User: The site on nuclear receptor 2C2-associated protein mixes aromatic rings, acidic side chains and exposed loop backbone. A binder has to cover the rings while finding partners for the polar groups it takes away from water. How does this nanobody approach that problem?

Target: MSLIELHEPIIKVSSTYQRDVKNFGKQFMTDNDDETCWNSDQGSPQSILINFEENEVCPKTLICMFQGGFAGKECEIKGFINDTWETITEFYPEDSNNLQSFPLNMTEVCSKFKIIFKSSTDFYGRIIIYKLDLQE

Starting nanobody: EVQLVESGGGLVQPGGSLRLSCAASGRTDSILVMGWFRQAPGQEREFVALIAVSSGYTDYSDSAKGRFTISRDNAKNTVYLQMNSLKPEDTGVYFCAAGAAGPKGLAYWGQGTQVTVSS

The predicted pose of the binder on its target:
């Protein structure tokens, strides 16, 4: 079950290519259109903040579809638990356009998550994502 | 603004080869991906190959895999499509495209170059 479809959290990204949010913004990661995507600007790290506001959730799976050549390389997802950002899972995507699933080792609930792409398969640190989801 | 100019199309016999070129000019530092699409008469434009400019990651349609190779000359801002073992069904206009990722991100298109494969 998609927690993003269910709760429609507030999503923020670290950067958007050319600051053109209309064409490359965060909304394209969750619009269920495999042909639209968020394009970050250059630089590492890049990040996504997901805020479920008053809804506390315990996701079991992170879903991500990158553009090959612009995939996360060394990545982590953190949750805001007990007033601190705690690492839930480190993950290392394949450099491909395939839909990828990353199991999460989460046993508590929280309402705020941060996905951090510490490095990218792109030399300039850019991240491109067609689909992002958190599932329980 | 980016301009794309294709060249290298032509008439070739089945089993033959062609090498297409696409030269990019203008503000090319903003280009993340470049690729090739083709369109046969009466058909929709279809994806052929894509290259991520910085990393060199390549992707191909099923019909192109094993026969076509996309490559890039970093010094010239030029991408190539080496087409081998050509078949009549490869006939069409081949378009170069460039931009950010995704179909909505490919903001720049060339005018196309004709490839005809027939006896």
């Amino acid at each position: 079950m998609s927690l993003i479809e269910l709760h429609e959290p507030i999503i923020k990204v670290s950067s958007t290519y050319q600051r053109d949010v209309k064409n490359f913004g965060k909304q394209f990661m969750t619009d269920n259109d495999d042909e639209t995507c968020w394009n970050s600007d250059q630089g590492s790290p890049q990040s996504i903040l997901i805020n479920f506001e008053e809804n506390e959730v315990c996701p079991k799976t992170l879903i991500c579809m990158f553009q090959g050549g612009f995939a996360g390389k060394e990545c982590e997802i953190k949750g805001f638990i007990n007033d601190t950002w705690e690492t839930i899972t480190e993950f290392y995507p394949e450099d491909s356009n395939n839909l990828q699933s990353f199991p999460l080792n989460m046993t508590e609930v929280c309402s705020k998550f941060k996905i951090i792409f510490k490095s990218s398969t792109d030399f300039y640190g850019r991240i491109i994502i067609y689909k992002l989801d958190l599932q329980e | 603004e980016v301009q794309l100019v294709e060249s290298g199309g032509g008439l070739v016999q089945p089993g033959g080869s062609l090498r297409l070129s696409c030269a990019a000019s203008g503000r090319t530092d903003s280009i993340l991906v470049m690729g090739w699409f083709r369109q046969a008469p009466g058909q929709e434009r279809e994806f052929v190959a894509l290259i991520a400019v910085s990393s060199g990651y390549t992707d191909y349609s099923d019909s192109a895999k094993g026969r076509f190779t996309i490559s890039r000359d970093n010094a010239k801002n030029t991408v190539y499509l080496q087409m081998n073992s050509l078949k009549p069904e490869d006939t069409g206009v081949y378009f170069c495209a460039a931009g950010a990722a995704g179909p909505k991100g490919l903001a720049y298109w060339g005018q196309g170059t004709q490839v005809t494969v027939s006896s």

Advisor: All structures and binding outcomes here are computed predictions, not measurements. Numbering runs sequentially along each chain, without an antibody scheme.

In the binder's CDR1, L32 rests against target Y17, F70 and R126. CDR2 meets target F70 and the loops around D95 and D122, while CDR3 reaches target F24, E35, N39 and Y130. Each mutant is compared with the baseline, the best design so far.

User: Is V33W deleterious to binding of the target?

Advisor: Yes, it is predicted to be strongly deleterious. Binder V33 in CDR1 sits against target F70, and with tryptophan the complex has no reliable pose. The indole is probably too bulky for the space valine occupies.

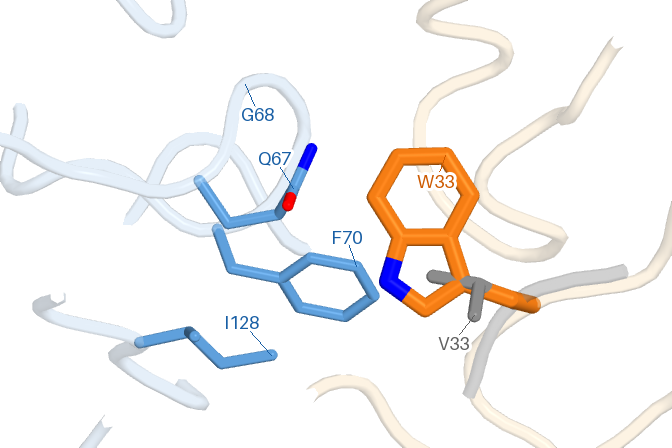
V33W near target Q67, G68, F70 and I128, with the old side chain gray, the new one orange and target residues blue. Throughout, dashed lines are the polar contacts of just the one model drawn; the text counts only contacts that most of the models share.

User: Does the G105S mutant lose affinity for the target?

Advisor: Yes, predicted affinity falls sharply. Binder G105 in CDR3 only grazes target F24, yet the serine mutant cannot be placed confidently. So slight a contact explains little; the loop may need glycine's backbone freedom.

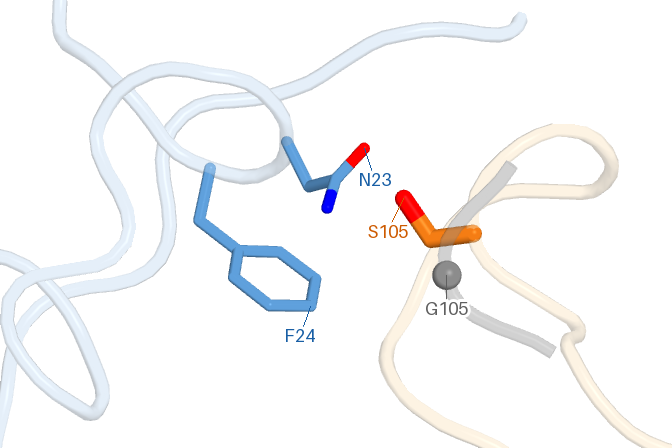
G105S beside target N23 and F24.

User: Does S54K enhance binding?

Advisor: No, it reduces predicted binding. Binder S54 in CDR2 hydrogen-bonds to target D122 and the F123 backbone, and touches Y124. Lysine keeps only the Y124 contact. Despite the nearby acid, its amine probably extends too far to replace the short hydroxyl.

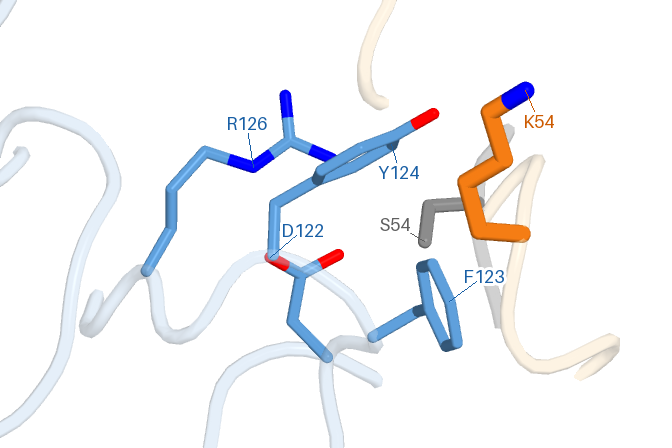
S54K with target D122, F123, Y124 and R126.

User: Is G102A deleterious?

Advisor: Yes, severely so in the prediction. The backbone of binder G102 in CDR3 hydrogen-bonds to target Y130, and alanine leaves no trustworthy complex. In this baseline, even a methyl group may disturb how the loop settles.

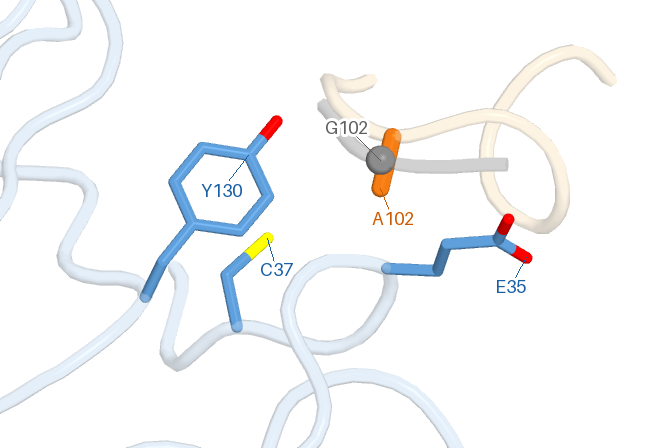
G102A near target E35, C37 and Y130.

User: Does the G102I mutant lose affinity?

Advisor: Yes, a large loss is predicted. Glycine's backbone bond to target Y130 again gives way to an uncertain pose. Branched isoleucine restricts the backbone more than alanine and may cause a similar problem. The starting design remains the baseline.

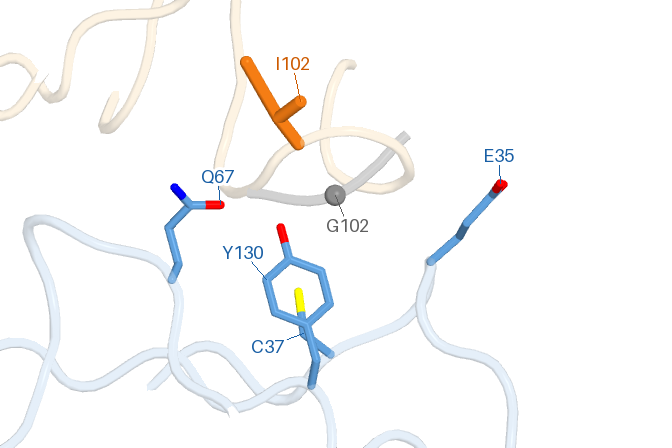
G102I laid onto the earlier design's pose, with target E35, C37, Q67 and Y130.

User: Does S55N enhance binding?

Advisor: Yes, it enhances predicted binding. Binder S55 in CDR2 scarcely reaches target G69 and T121. Asparagine rests on G69 and hydrogen-bonds to target D95 and the T121 backbone, while binder Y57 gains a bond to the backbone of target N97. The longer amide seems to span a gap that serine cannot. S55N joins the baseline.

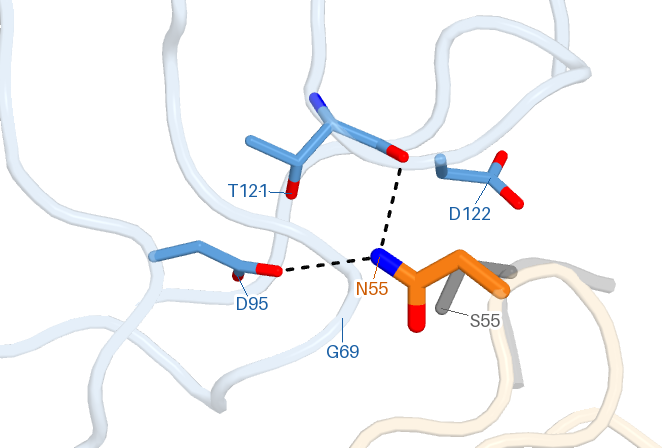
S55N among target G69, D95, T121 and D122.

User: Is A107D deleterious to binding?

Advisor: No, it is predicted to be neutral. Neither residue at this CDR3 position holds a steady target contact, which may explain the tolerance. Elsewhere, binder S54 trades its bond to target D122 for one to the G69 backbone, and CDR1 loses some packing. The baseline keeps alanine.

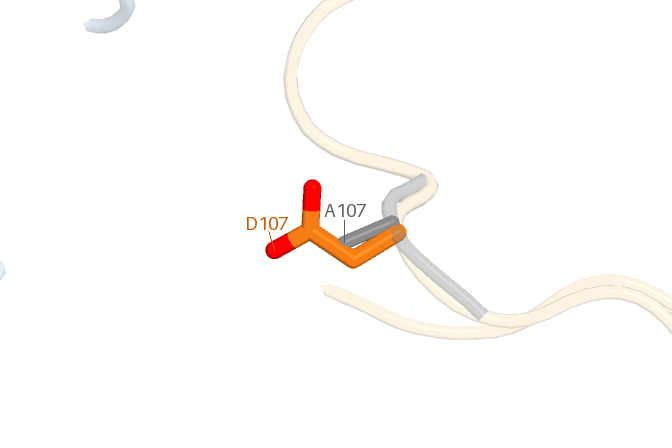
A107D, with no target residue close enough to be drawn.

User: Does the A52S mutant lose affinity?

Advisor: No, it gains predicted affinity. Binder A52 in CDR2 leans on target F70; serine keeps that contact and adds hydrogen bonds to target Q67 and the G68 backbone. A hydroxyl apparently satisfies these polar groups with little extra bulk. Binder S54 shifts its bonding from target D122 and F123 to the G69 backbone, and binder V33 loses contact with target F70. A52S is carried forward alongside S55N.

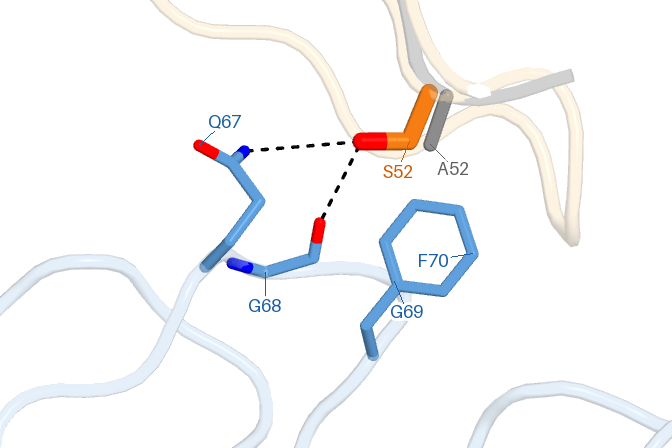
A52S against target Q67, G68, G69 and F70.

User: Does N55Y enhance binding?

Advisor: No, it greatly reduces modelled binding. Binder N55 hydrogen-bonds to target D95, whereas the tyrosine mutant finds no convincing placement. Its ring probably crowds the site and holds its hydroxyl too far out to replace the amide.

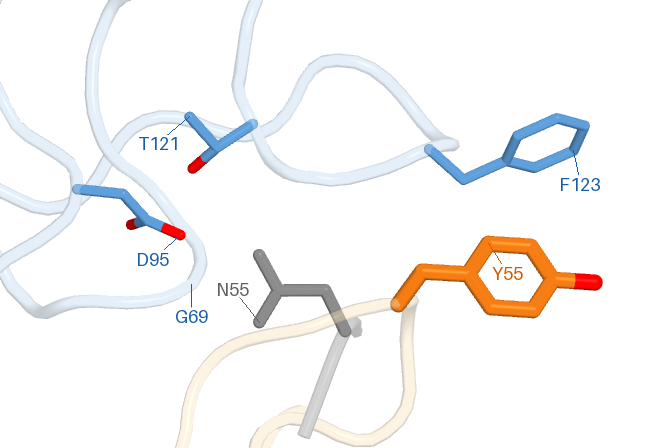
N55Y with target G69, D95, T121 and F123.

User: Is G102I deleterious on the present baseline?

Advisor: No, here it is predicted to be neutral. Binder G102 now only brushes target E35, C37 and Y130, and isoleucine brushes Y130. The backbone bond to target N39 passes from binder A101 to A100, and binder K104 gains a salt bridge with target D33. The loop seems able to rearrange in this background, so an edit's effect can depend on the rest of the design. Glycine stays.

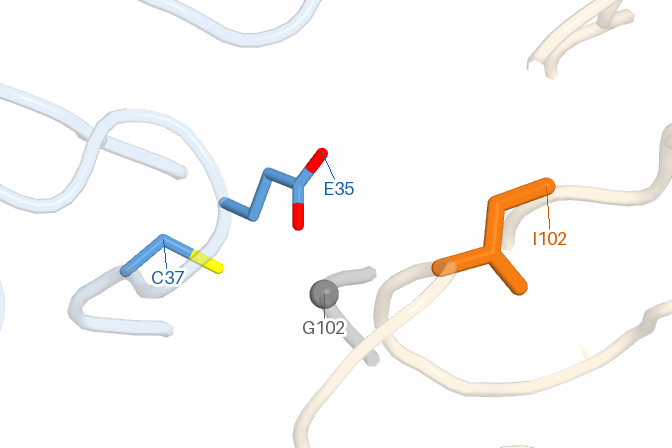
G102I beside target E35 and C37.

User: Does the S52D mutant lose affinity?

Advisor: Yes, much of the predicted affinity is lost. Binder S52 bonds to target Q67 and the G68 backbone beside F70, but aspartate yields no dependable pose. A larger, charged group is probably costly to bury there, and it cannot donate a hydrogen bond as serine can.

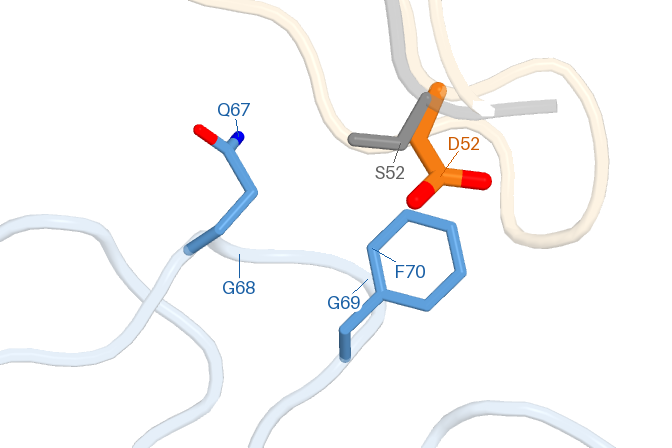
S52D laid onto the earlier design's pose, with target Q67, G68, G69 and F70.

User: Does K104R enhance binding?

Advisor: No, predicted binding is essentially unaltered. Binder K104 in CDR3 lies against target N23, while arginine lies against target F28. One long, positive side chain replaces another, apparently exchanging contacts of similar worth. Lysine is retained.

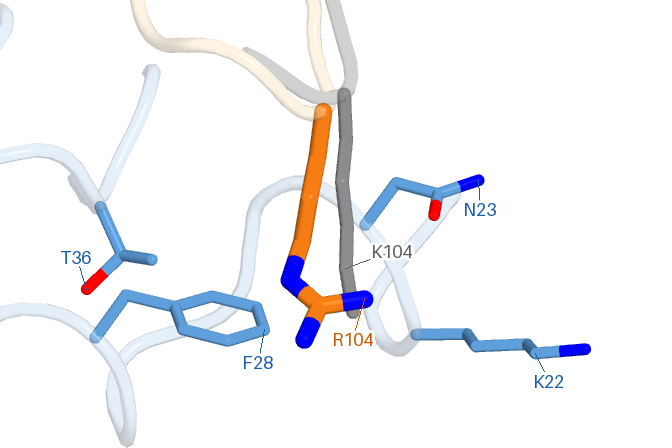
K104R near target K22, N23, F28 and T36.

User: Is S54N deleterious?

Advisor: Yes, the predicted harm is large. Binder S54 bonds to the target G69 backbone and nestles against F70 and D122. Asparagine instead hydrogen-bonds to D122, and nearby binder S52 loses its hold on target Q67 and F70. Together with S54K, this suggests that longer side chains fit poorly here, even when they find a polar partner.

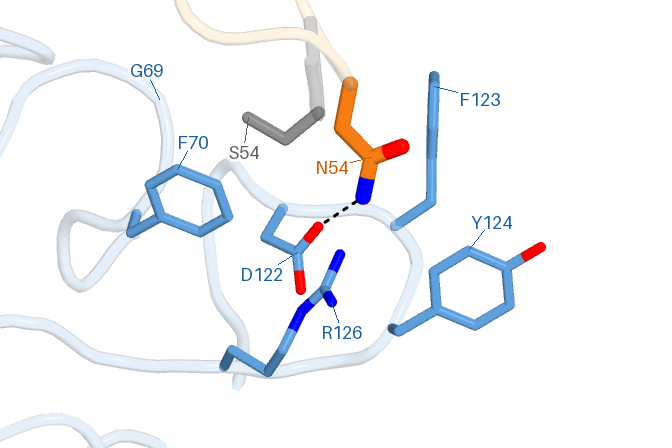
S54N among target G69, F70, D122, F123, Y124 and R126.

User: Does the N55S mutant lose affinity?

Advisor: Yes, computed affinity drops steeply. Restoring serine removes the bond to target D95, leaving only glancing contacts. Binder S52 also loses both its hydrogen bonds, and binder S54 returns to its original partners. N55 may therefore help position the whole CDR2 loop.

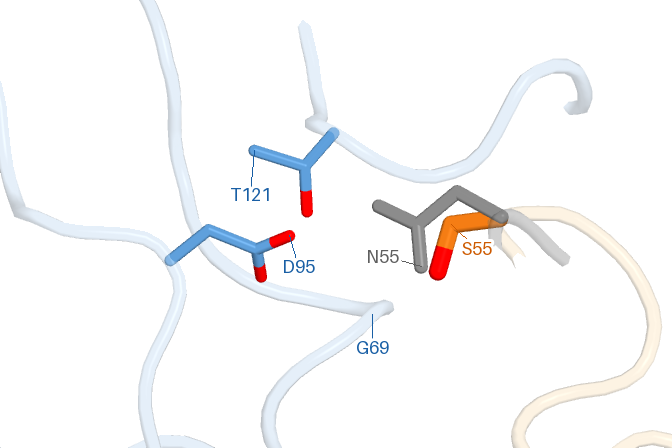
N55S with target G69, D95 and T121.

User: Does Y57N enhance binding?

Advisor: No, binding is predicted to be far weaker. Binder Y57 in CDR2 spreads across target G68, D95, S96 and N97 and bonds to the N97 backbone. With asparagine, the docking becomes uncertain. A small amide probably cannot supply the ring's broad surface or its reach.

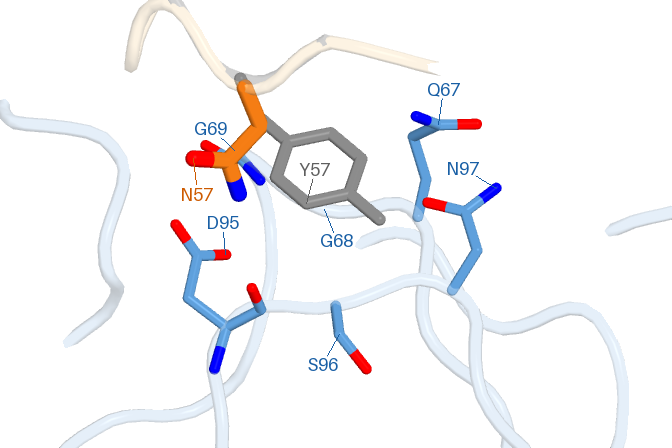
Y57N laid onto the earlier design's pose, with target Q67, G68, G69, D95, S96 and N97.

User: Is P103R deleterious to binding?

Advisor: No, it is predicted to be advantageous. Binder P103 in CDR3 simply rests on target E35. Arginine keeps that contact, forms salt bridges with target D33 and E35, and adds a backbone-to-backbone hydrogen bond with E35. Positive charge suits this acidic patch, and replacing proline also frees a backbone NH, so both may contribute. P103R enters the baseline.

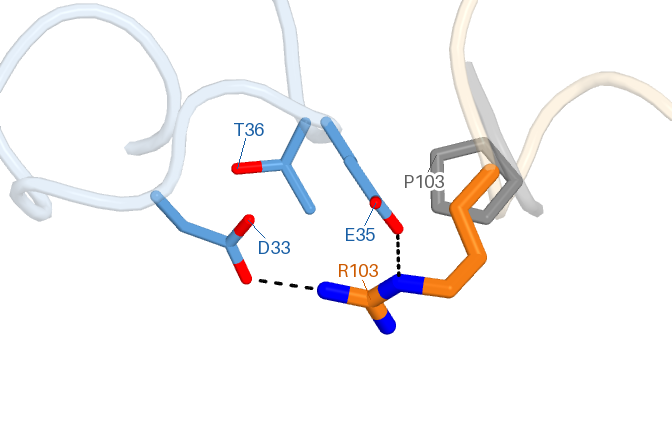
P103R beside target D33, E35 and T36.

User: Does the K104L mutant lose affinity?

Advisor: No, predicted affinity is preserved. Leucine touches target N23, F28 and T36, just as binder K104 now does. Since arginine is also tolerated, the hydrocarbon portion seems to matter more than the charge. The baseline is unchanged.

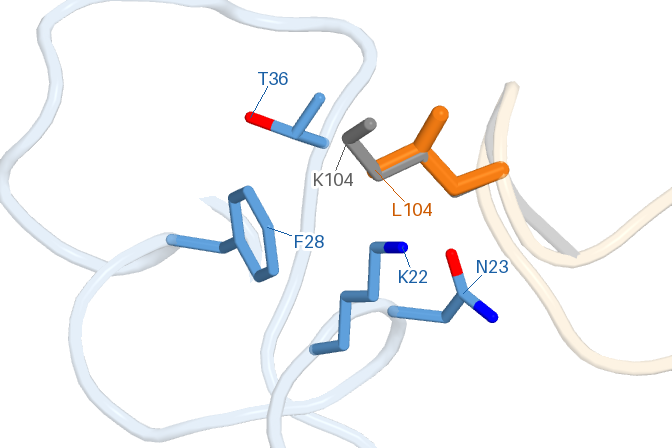
K104L near target K22, N23, F28 and T36.

User: Does G102S enhance binding?

Advisor: No, it sharply reduces predicted binding. In this baseline, binder G102 makes its backbone bond to target Y130; serine contacts target F24 instead. Binder R103 loses both salt bridges, although binder K104 picks up one with target D33. The loop appears to shift. Replacing glycine hurts in each baseline that has the Y130 bond, which may be why isoleucine is tolerated in the one without it.

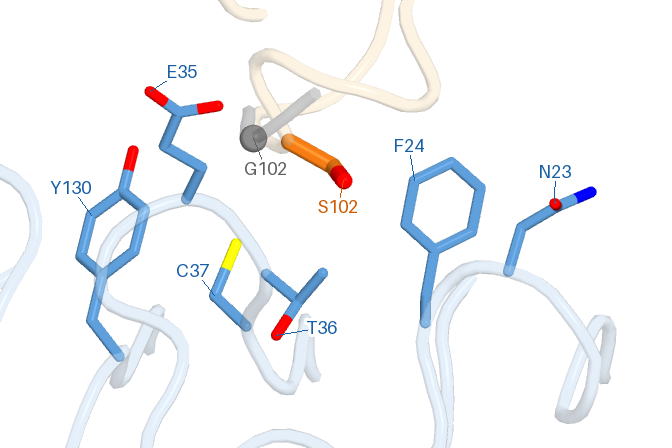
G102S with target N23, F24, E35, T36, C37 and Y130.

User: Which design is best overall?

Advisor: The nanobody carrying A52S+S55N+P103R, which is predicted to bind far better than the starting design and has a confidently modelled interface.

Final sequence: EVQLVESGGGLVQPGGSLRLSCAASGRTDSILVMGWFRQAPGQEREFVALISVSNGYTDYSDSAKGRFTISRDNAKNTVYLQMNSLKPEDTGVYFCAAGAAGRKGLAYWGQGTQVTVSS

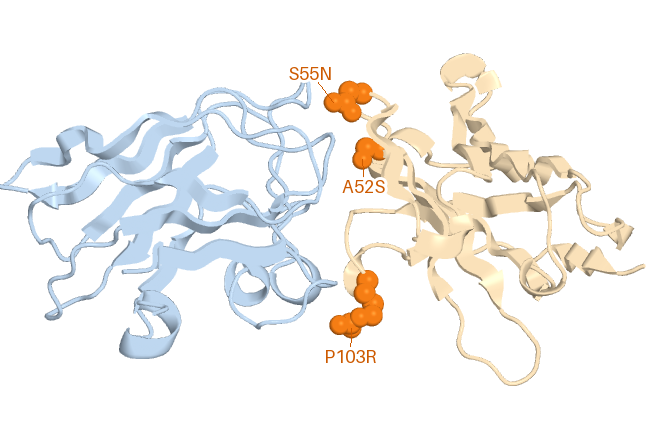
The whole final complex, with the target pale blue, the binder pale orange and the side chains of A52S+S55N+P103R as orange spheres.

User: What does this target want from a binder?

Advisor: In CDR2, the predictions favor neutral polar side chains of closely matched length. Binder S52 and S54 fit the target loop from Q67 to F70, binder N55 reaches target D95, and binder Y57 lays an aromatic ring across target D95 to N97. In CDR3, they favor arginine at 103 facing target D33 and E35, with glycine at 102 as the safest choice beside target Y130.

Binder L32, A100 and A101 provide nonpolar cover for target Y17, F24, F70 and I128, though no mutant tests them. Binder position 104 accepts lysine, arginine or leucine, and 107 tolerates aspartate.

The predictions disfavor large rings at binder positions 33 and 55, negative charge at 52, longer side chains at 54, shorter ones at 55 and 57, and serine in place of G105. Overall, they favor edits that keep existing packing while giving a nearby polar group on the target a partner.